# Editing a minibinder against a cytosolic protein from Enterobacterales

The target was a cytosolic protein from Enterobacterales, possibly a single domain of it.

Target sequence: MPPRDRKAFPNGRLSGGGHGQSGIKELELRDIEYNIEHTYPNGVRIGNIPNHASKGKRSGIGQSWFPEHWSDRDIENAGNAIWDSQNSTKIILPSGGTMASGNYGGVFIRVVKDPKGNGSIFPDNKIQP

The starting binder was a helical protein of 80 residues: MTLEERVDRLEDRIDDIEPPLEKLAEKNEVARVLLFAIEGQADQMKILREEDGKSGYTEDQVDFLGMLIDDAEALIKRNQ

The target's site included strand residues M99, R110, V112 and F122, loops around H52, S95 and K116, and helical residues E26 and R30. The binder met it mainly with helices 2 and 3. All structures and outcomes here are unverified predictions from a model, not measurements. Each variant was built on the working design, the best so far, and compared with it.

## M to F at position 67

With M to F at position 67, the binder was predicted to engage the target more strongly than the starting design did. In helix 3, methionine had touched target S95 and D114. Phenylalanine also reached L93, G97, V112, K113 and P115, so its broad ring probably covered this partly nonpolar surface better. This became the working design.

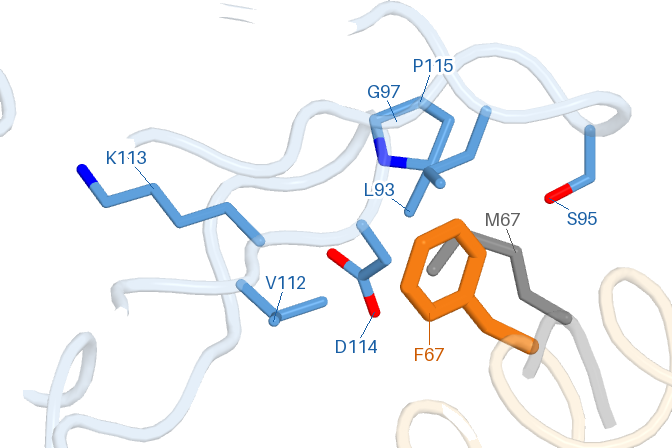
M to F at position 67, with the old side chain gray, the new one orange, and target residues including L93, V112 and P115 blue. Dashes in these pictures mark polar contacts in a single prediction; the text goes by what most predictions agree on, which may be fewer bonds.

## F to A at position 64

Under F to A at position 64, the modelled interface became neither stronger nor weaker. The helix 3 ring had rested against target V112 to D114 and N118 to S120, whereas alanine only grazed D114 and N118, and the binder shifted. The ring apparently contributed little on this largely polar patch. The edit was not kept.

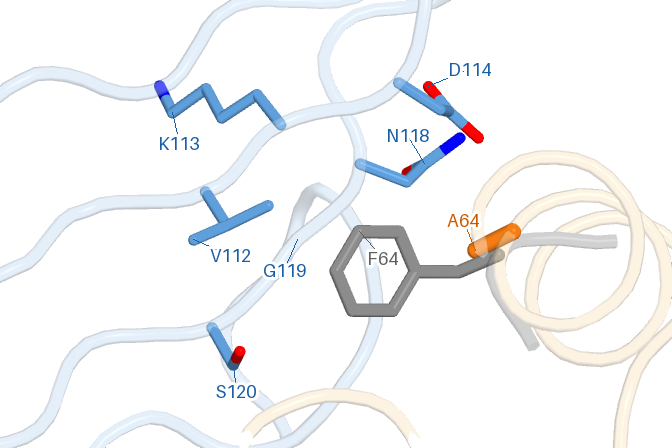
F to A at position 64, beside target V112, D114, N118 and S120.

## V to L at position 33, F to H at 67, L to W at 68

For V to L at position 33, F to H at 67 and L to W at 68, predicted affinity declined sharply. Binder V33 had nestled against target M99, R110 and F122, and binder L68 lay near target V112. The variant could not be placed reliably, so crowding or loss of the nonpolar ring at 67 remained conjectures. It was dropped.

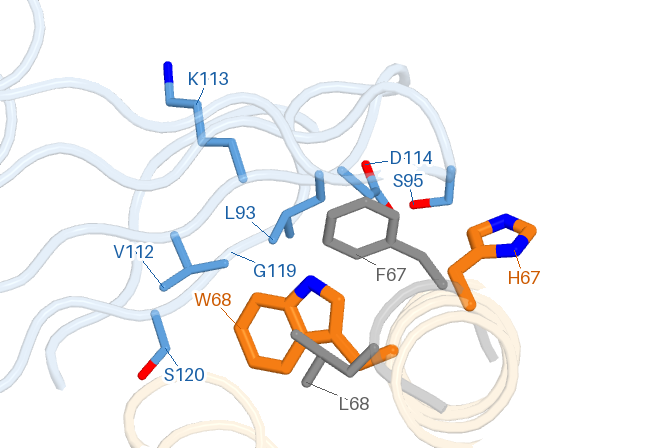
F to H at position 67 and L to W at 68, with target L93, V112 and D114.

## F to W at position 36, I to Y at 47, E to Q at 51

The computed outcome for F to W at position 36, I to Y at 47 and E to Q at 51, all in helix 2, was a large loss. Tryptophan gave up target G62 and F122 while reaching D124. Tyrosine left target R30 to hydrogen-bond with E26, and glutamine found no lasting partner. No single edit could be blamed, and none was kept.

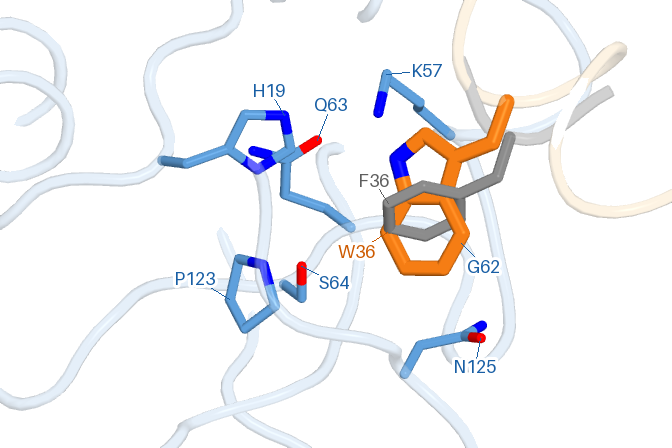
F to W at position 36, with target H19, Q63, S64 and N125.

## D to I at position 71

With D to I at position 71, the binder was predicted to engage the target far less strongly. This helix 3 aspartate had lain against target L93, P94 and S95, hydrogen-bonding to the serine's side chain and backbone. Isoleucine can form neither bond, a plausible cause, though the variant had no dependable placement. Aspartate stayed.

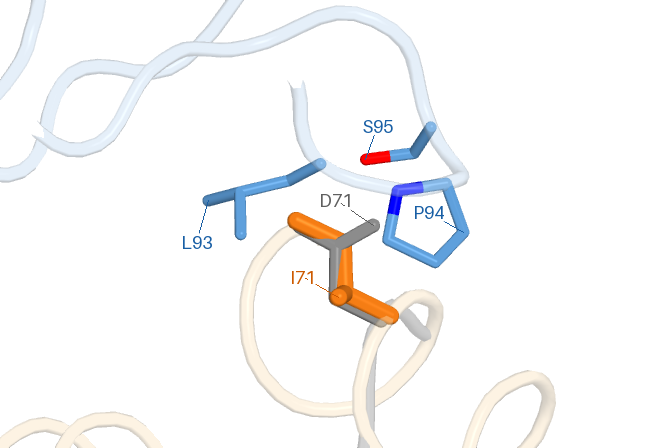
D to I at position 71, with the variant laid onto the earlier design's pose beside target L93, P94 and S95.

## V to W at position 33, D to H at 43, E to T at 51

Under V to W at position 33, D to H at 43 and E to T at 51, the modelled interface became much weaker. Tryptophan reached target I91 and D124 but lost F122. Histidine traded a hydrogen bond with target H52 for contact with I49, while threonine hydrogen-bonded to target R30. The binder moved, perhaps to accommodate the larger helix 2 side chains. All were discarded.

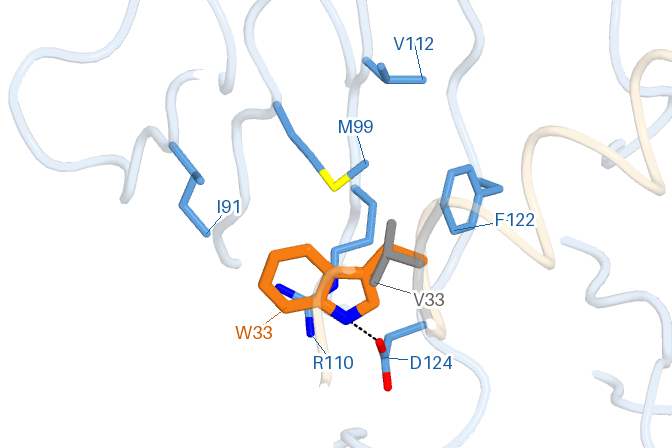
V to W at position 33, with target I91, M99, R110 and F122.

## F to M at position 36, Q to R at 44, F to H at 64

For F to M at position 36, Q to R at 44 and F to H at 64, predicted affinity improved. Methionine made narrower contact, retaining target F122 and N125. Arginine formed a salt bridge with target E26, where glutamine had touched G17. Histidine hydrogen-bonded to target D114, S120 and the N118 backbone, plausibly suiting this polar patch better than phenylalanine.

As the binder resettled, its F67 left target L93 and S95 and met K116. The edits could not be credited separately, and together they became the working design.

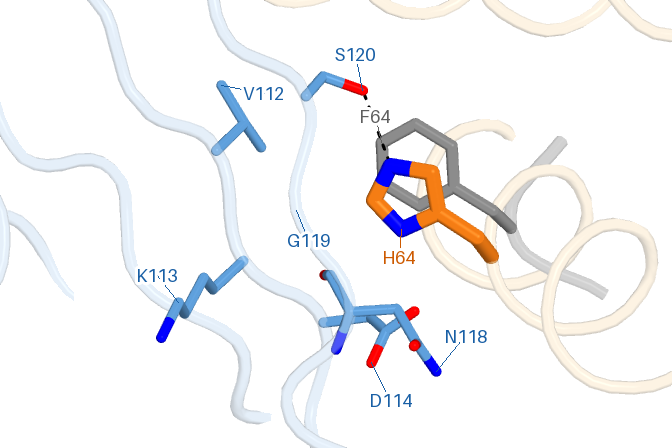
F to H at position 64, with target D114, N118, G119 and S120.

## E to R at position 11, E to Q at 39, F to W at 67

The computed outcome for E to R at position 11, E to Q at 39 and F to W at 67 was a wash. Position 11, in helix 1, lost target R6, and position 39 swapped target H52 for a hydrogen bond with R58. Tryptophan kept target D114, P115 and K116 and added S95, suggesting room for a larger ring. None was adopted.

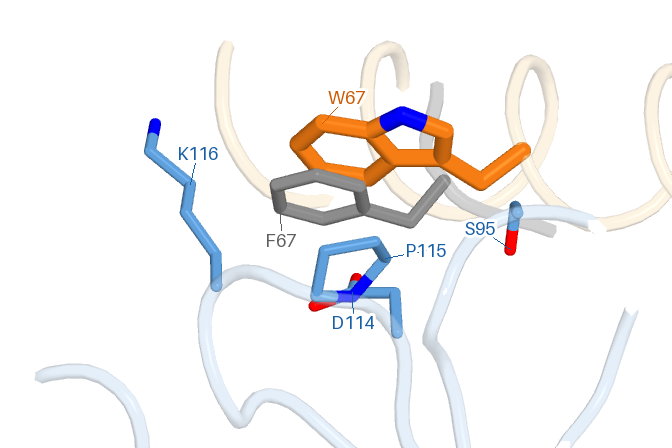
F to W at position 67, with target S95, D114, P115 and K116.

## G to S at position 40

With G to S at position 40, the binder was predicted to engage the target about as strongly as the working design did. Glycine, in helix 2, had skimmed target G16 and G17. Serine hydrogen-bonded to target H19 and Q63, perhaps only repaying the cost of displacing water. Glycine stayed.

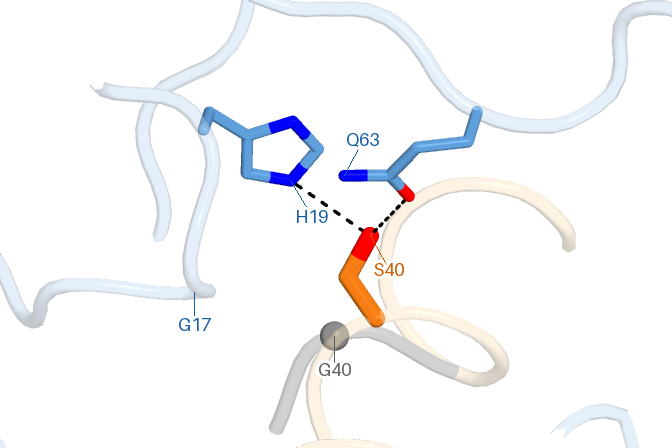
G to S at position 40, with target G17, H19 and Q63.

## V to I at position 30, R to L at 44, D to F at 71

Under V to I at position 30, R to L at 44 and D to F at 71, the modelled interface became weaker. Isoleucine, in helix 2, firmed up contact with target I91, and leucine exchanged the target E26 salt bridge for L14 and G17. Phenylalanine retained target L93 and P94 but lost the S95 hydrogen bonds, a likely though unisolated cause. The set was dropped.

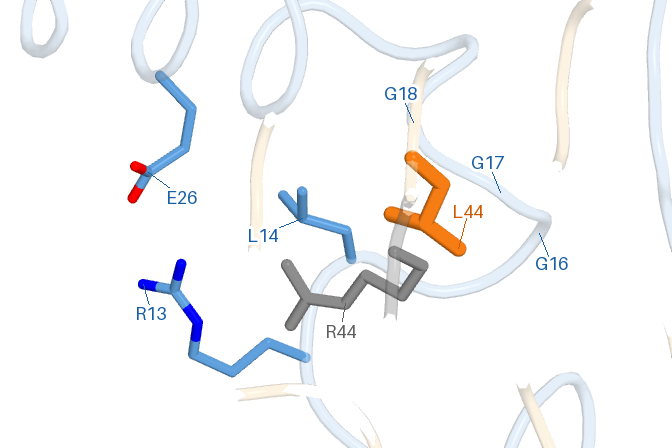
R to L at position 44, with target L14, G17 and E26.

## K to Q at position 46

For K to Q at position 46, predicted affinity held steady. The helix 2 lysine had hydrogen-bonded to the backbone of target D5 and R6, while glutamine had no persistent contact. Those bonds to the target's N-terminal segment seemed dispensable. Lysine stayed.

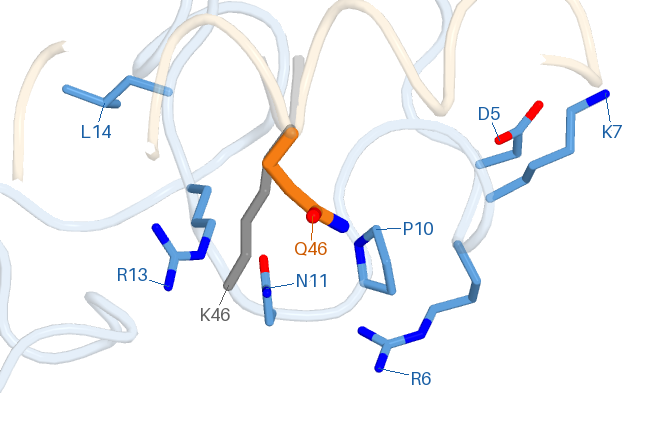
K to Q at position 46, with target D5, R6 and K7.

## R to H at position 32

The computed outcome for R to H at position 32 was neither a gain nor a loss. The helix 2 arginine had formed a salt bridge with target D124 and a hydrogen bond with N125, but sat near positive R110 and K126. Histidine hydrogen-bonded to D124, so reduced repulsion may have offset reduced attraction. It was not kept.

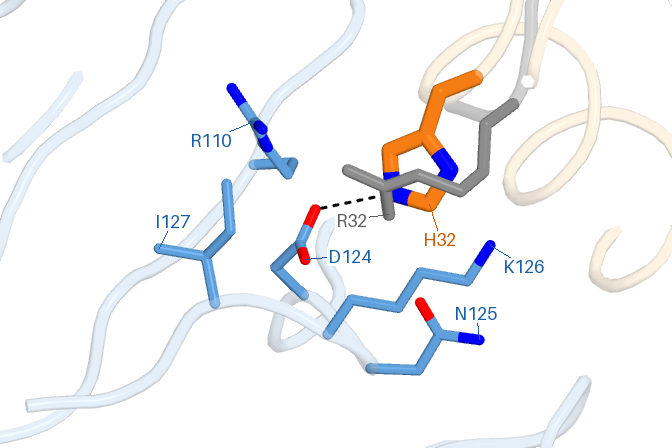
R to H at position 32, with target R110, D124, N125 and K126.

## E to Q at position 50

With E to Q at position 50, the binder was expected to engage the target as strongly as before. This helix 2 position went from brushing target F9 to brushing R6, and binder E51 lost its salt bridge with target R30. This edge of the interface seemed to matter little. Glutamate stayed.

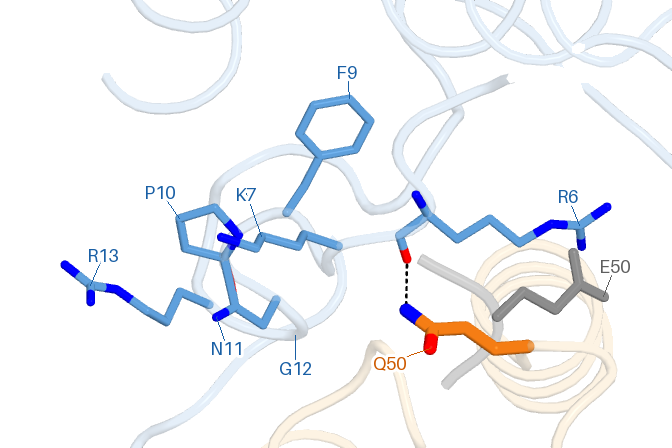
E to Q at position 50, with target R6, K7 and F9.

## M to I at position 36

Under M to I at position 36, the modelled interface was about as strong. Isoleucine lost target N125 but kept F122, suggesting that either medium-sized nonpolar side chain served against that ring. Methionine was retained.

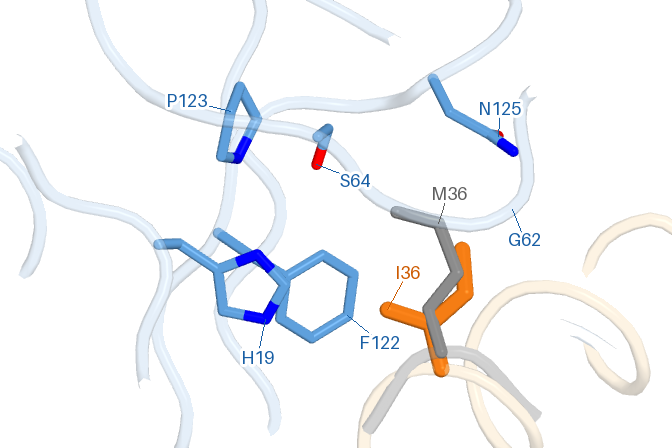
M to I at position 36, with target F122 and N125.

## D to H at position 71

For D to H at position 71, predicted affinity fell steeply. Histidine still touched target L93, P94 and S95 and bonded to the S95 backbone, but lost the bond to its side chain. The binder shifted, loosening its contact with target K116. Polarity alone seemed insufficient, and aspartate's compact carboxylate probably fitted this loop better. Aspartate stayed.

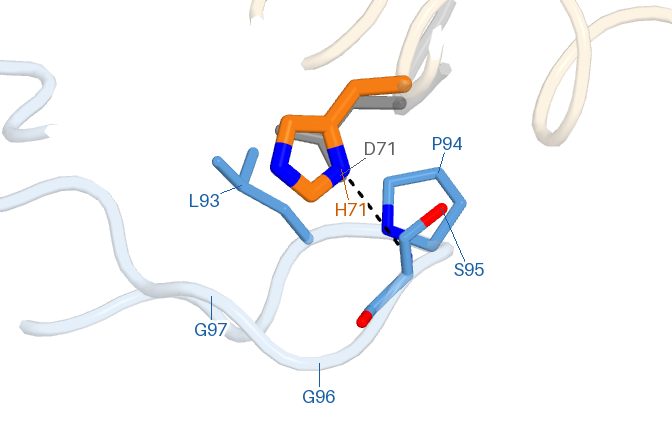
D to H at position 71, with target L93, P94 and S95.

## D to R at position 15, E to I at 50, D to M at 71

The computed outcome for D to R at position 15, E to I at 50 and D to M at 71 was a loss. Positions 15, in helix 1, and 50 gave up only faint contacts with target R4 and F9. Methionine kept just target L93, making the missing S95 bonds the likeliest, though unproven, cause. None was kept.

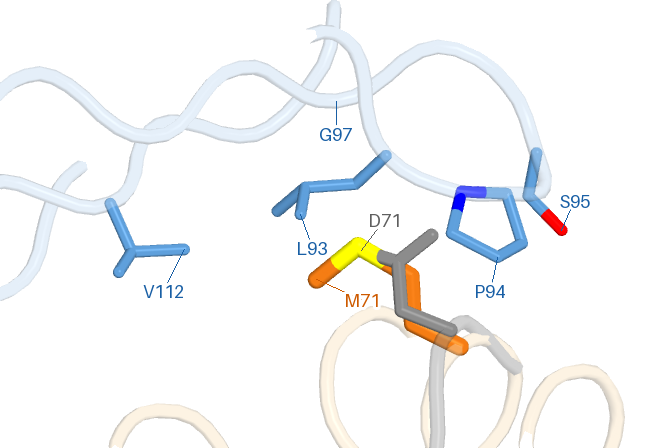
D to M at position 71, with target L93, P94 and S95.

## I to H at position 47

With I to H at position 47, the binder was predicted to engage the target as strongly as the working design did. Both side chains leaned against target R30, so this contact apparently did not require a nonpolar residue. Isoleucine stayed.

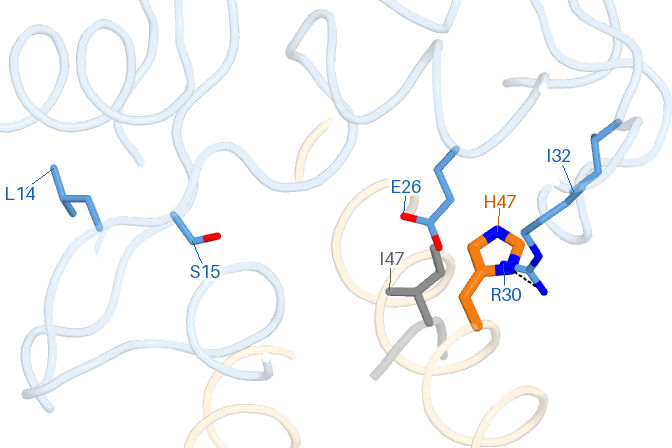
I to H at position 47, with target E26 and R30.

## R to Q at position 44

Under R to Q at position 44, the modelled interface became neither stronger nor weaker. The restored glutamine lost the target E26 salt bridge and only grazed K7, G17 and G18. This suggested that the earlier gain owed more to position 36, 64 or both. Arginine was retained.

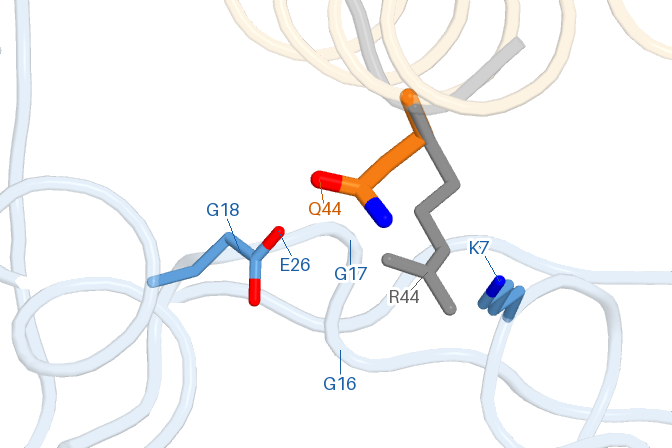
R to Q at position 44, with target K7, G17 and E26.

## The resulting design

The best design carried F to M at position 36, Q to R at 44, F to H at 64 and M to F at 67. It was predicted to bind far better than the start, with a confidently modelled interface.

Its sequence: MTLEERVDRLEDRIDDIEPPLEKLAEKNEVARVLLMAIEGQADRMKILREEDGKSGYTEDQVDHLGFLIDDAEALIKRNQ

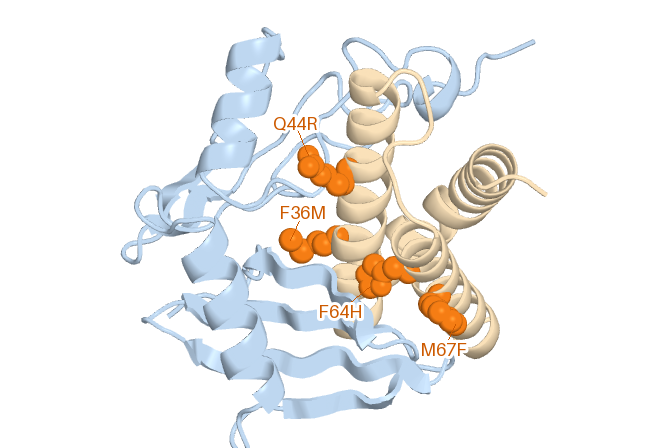
The whole final complex, with the target pale blue, the binder pale orange and side chains that differ from the start as orange spheres.

## What this target wants from a binder

The predictions favored aspartate at binder position 71 most clearly, hydrogen-bonded to target S95. Every variant that replaced it fared worse. They also favored phenylalanine at binder position 67, against target D114 to K116, with tryptophan tolerated alongside other edits. Histidine at 64 matched the polar patch around target D114 and S120, though its benefit was never isolated.

In helix 2, the predictions favored keeping valine at 33 and methionine or isoleucine at 36, both positions facing target F122. Larger residues at 33 and tryptophan at 36 appeared only in much weaker combinations, so they merit caution without being individually at fault.

Binder positions 32, 40, 44, 46, 47 and 50 each tolerated a substitution, and gaining or losing polar contacts there changed little. The edit most clearly to avoid was trading the aspartate at 71 for a nonpolar or bulkier side chain.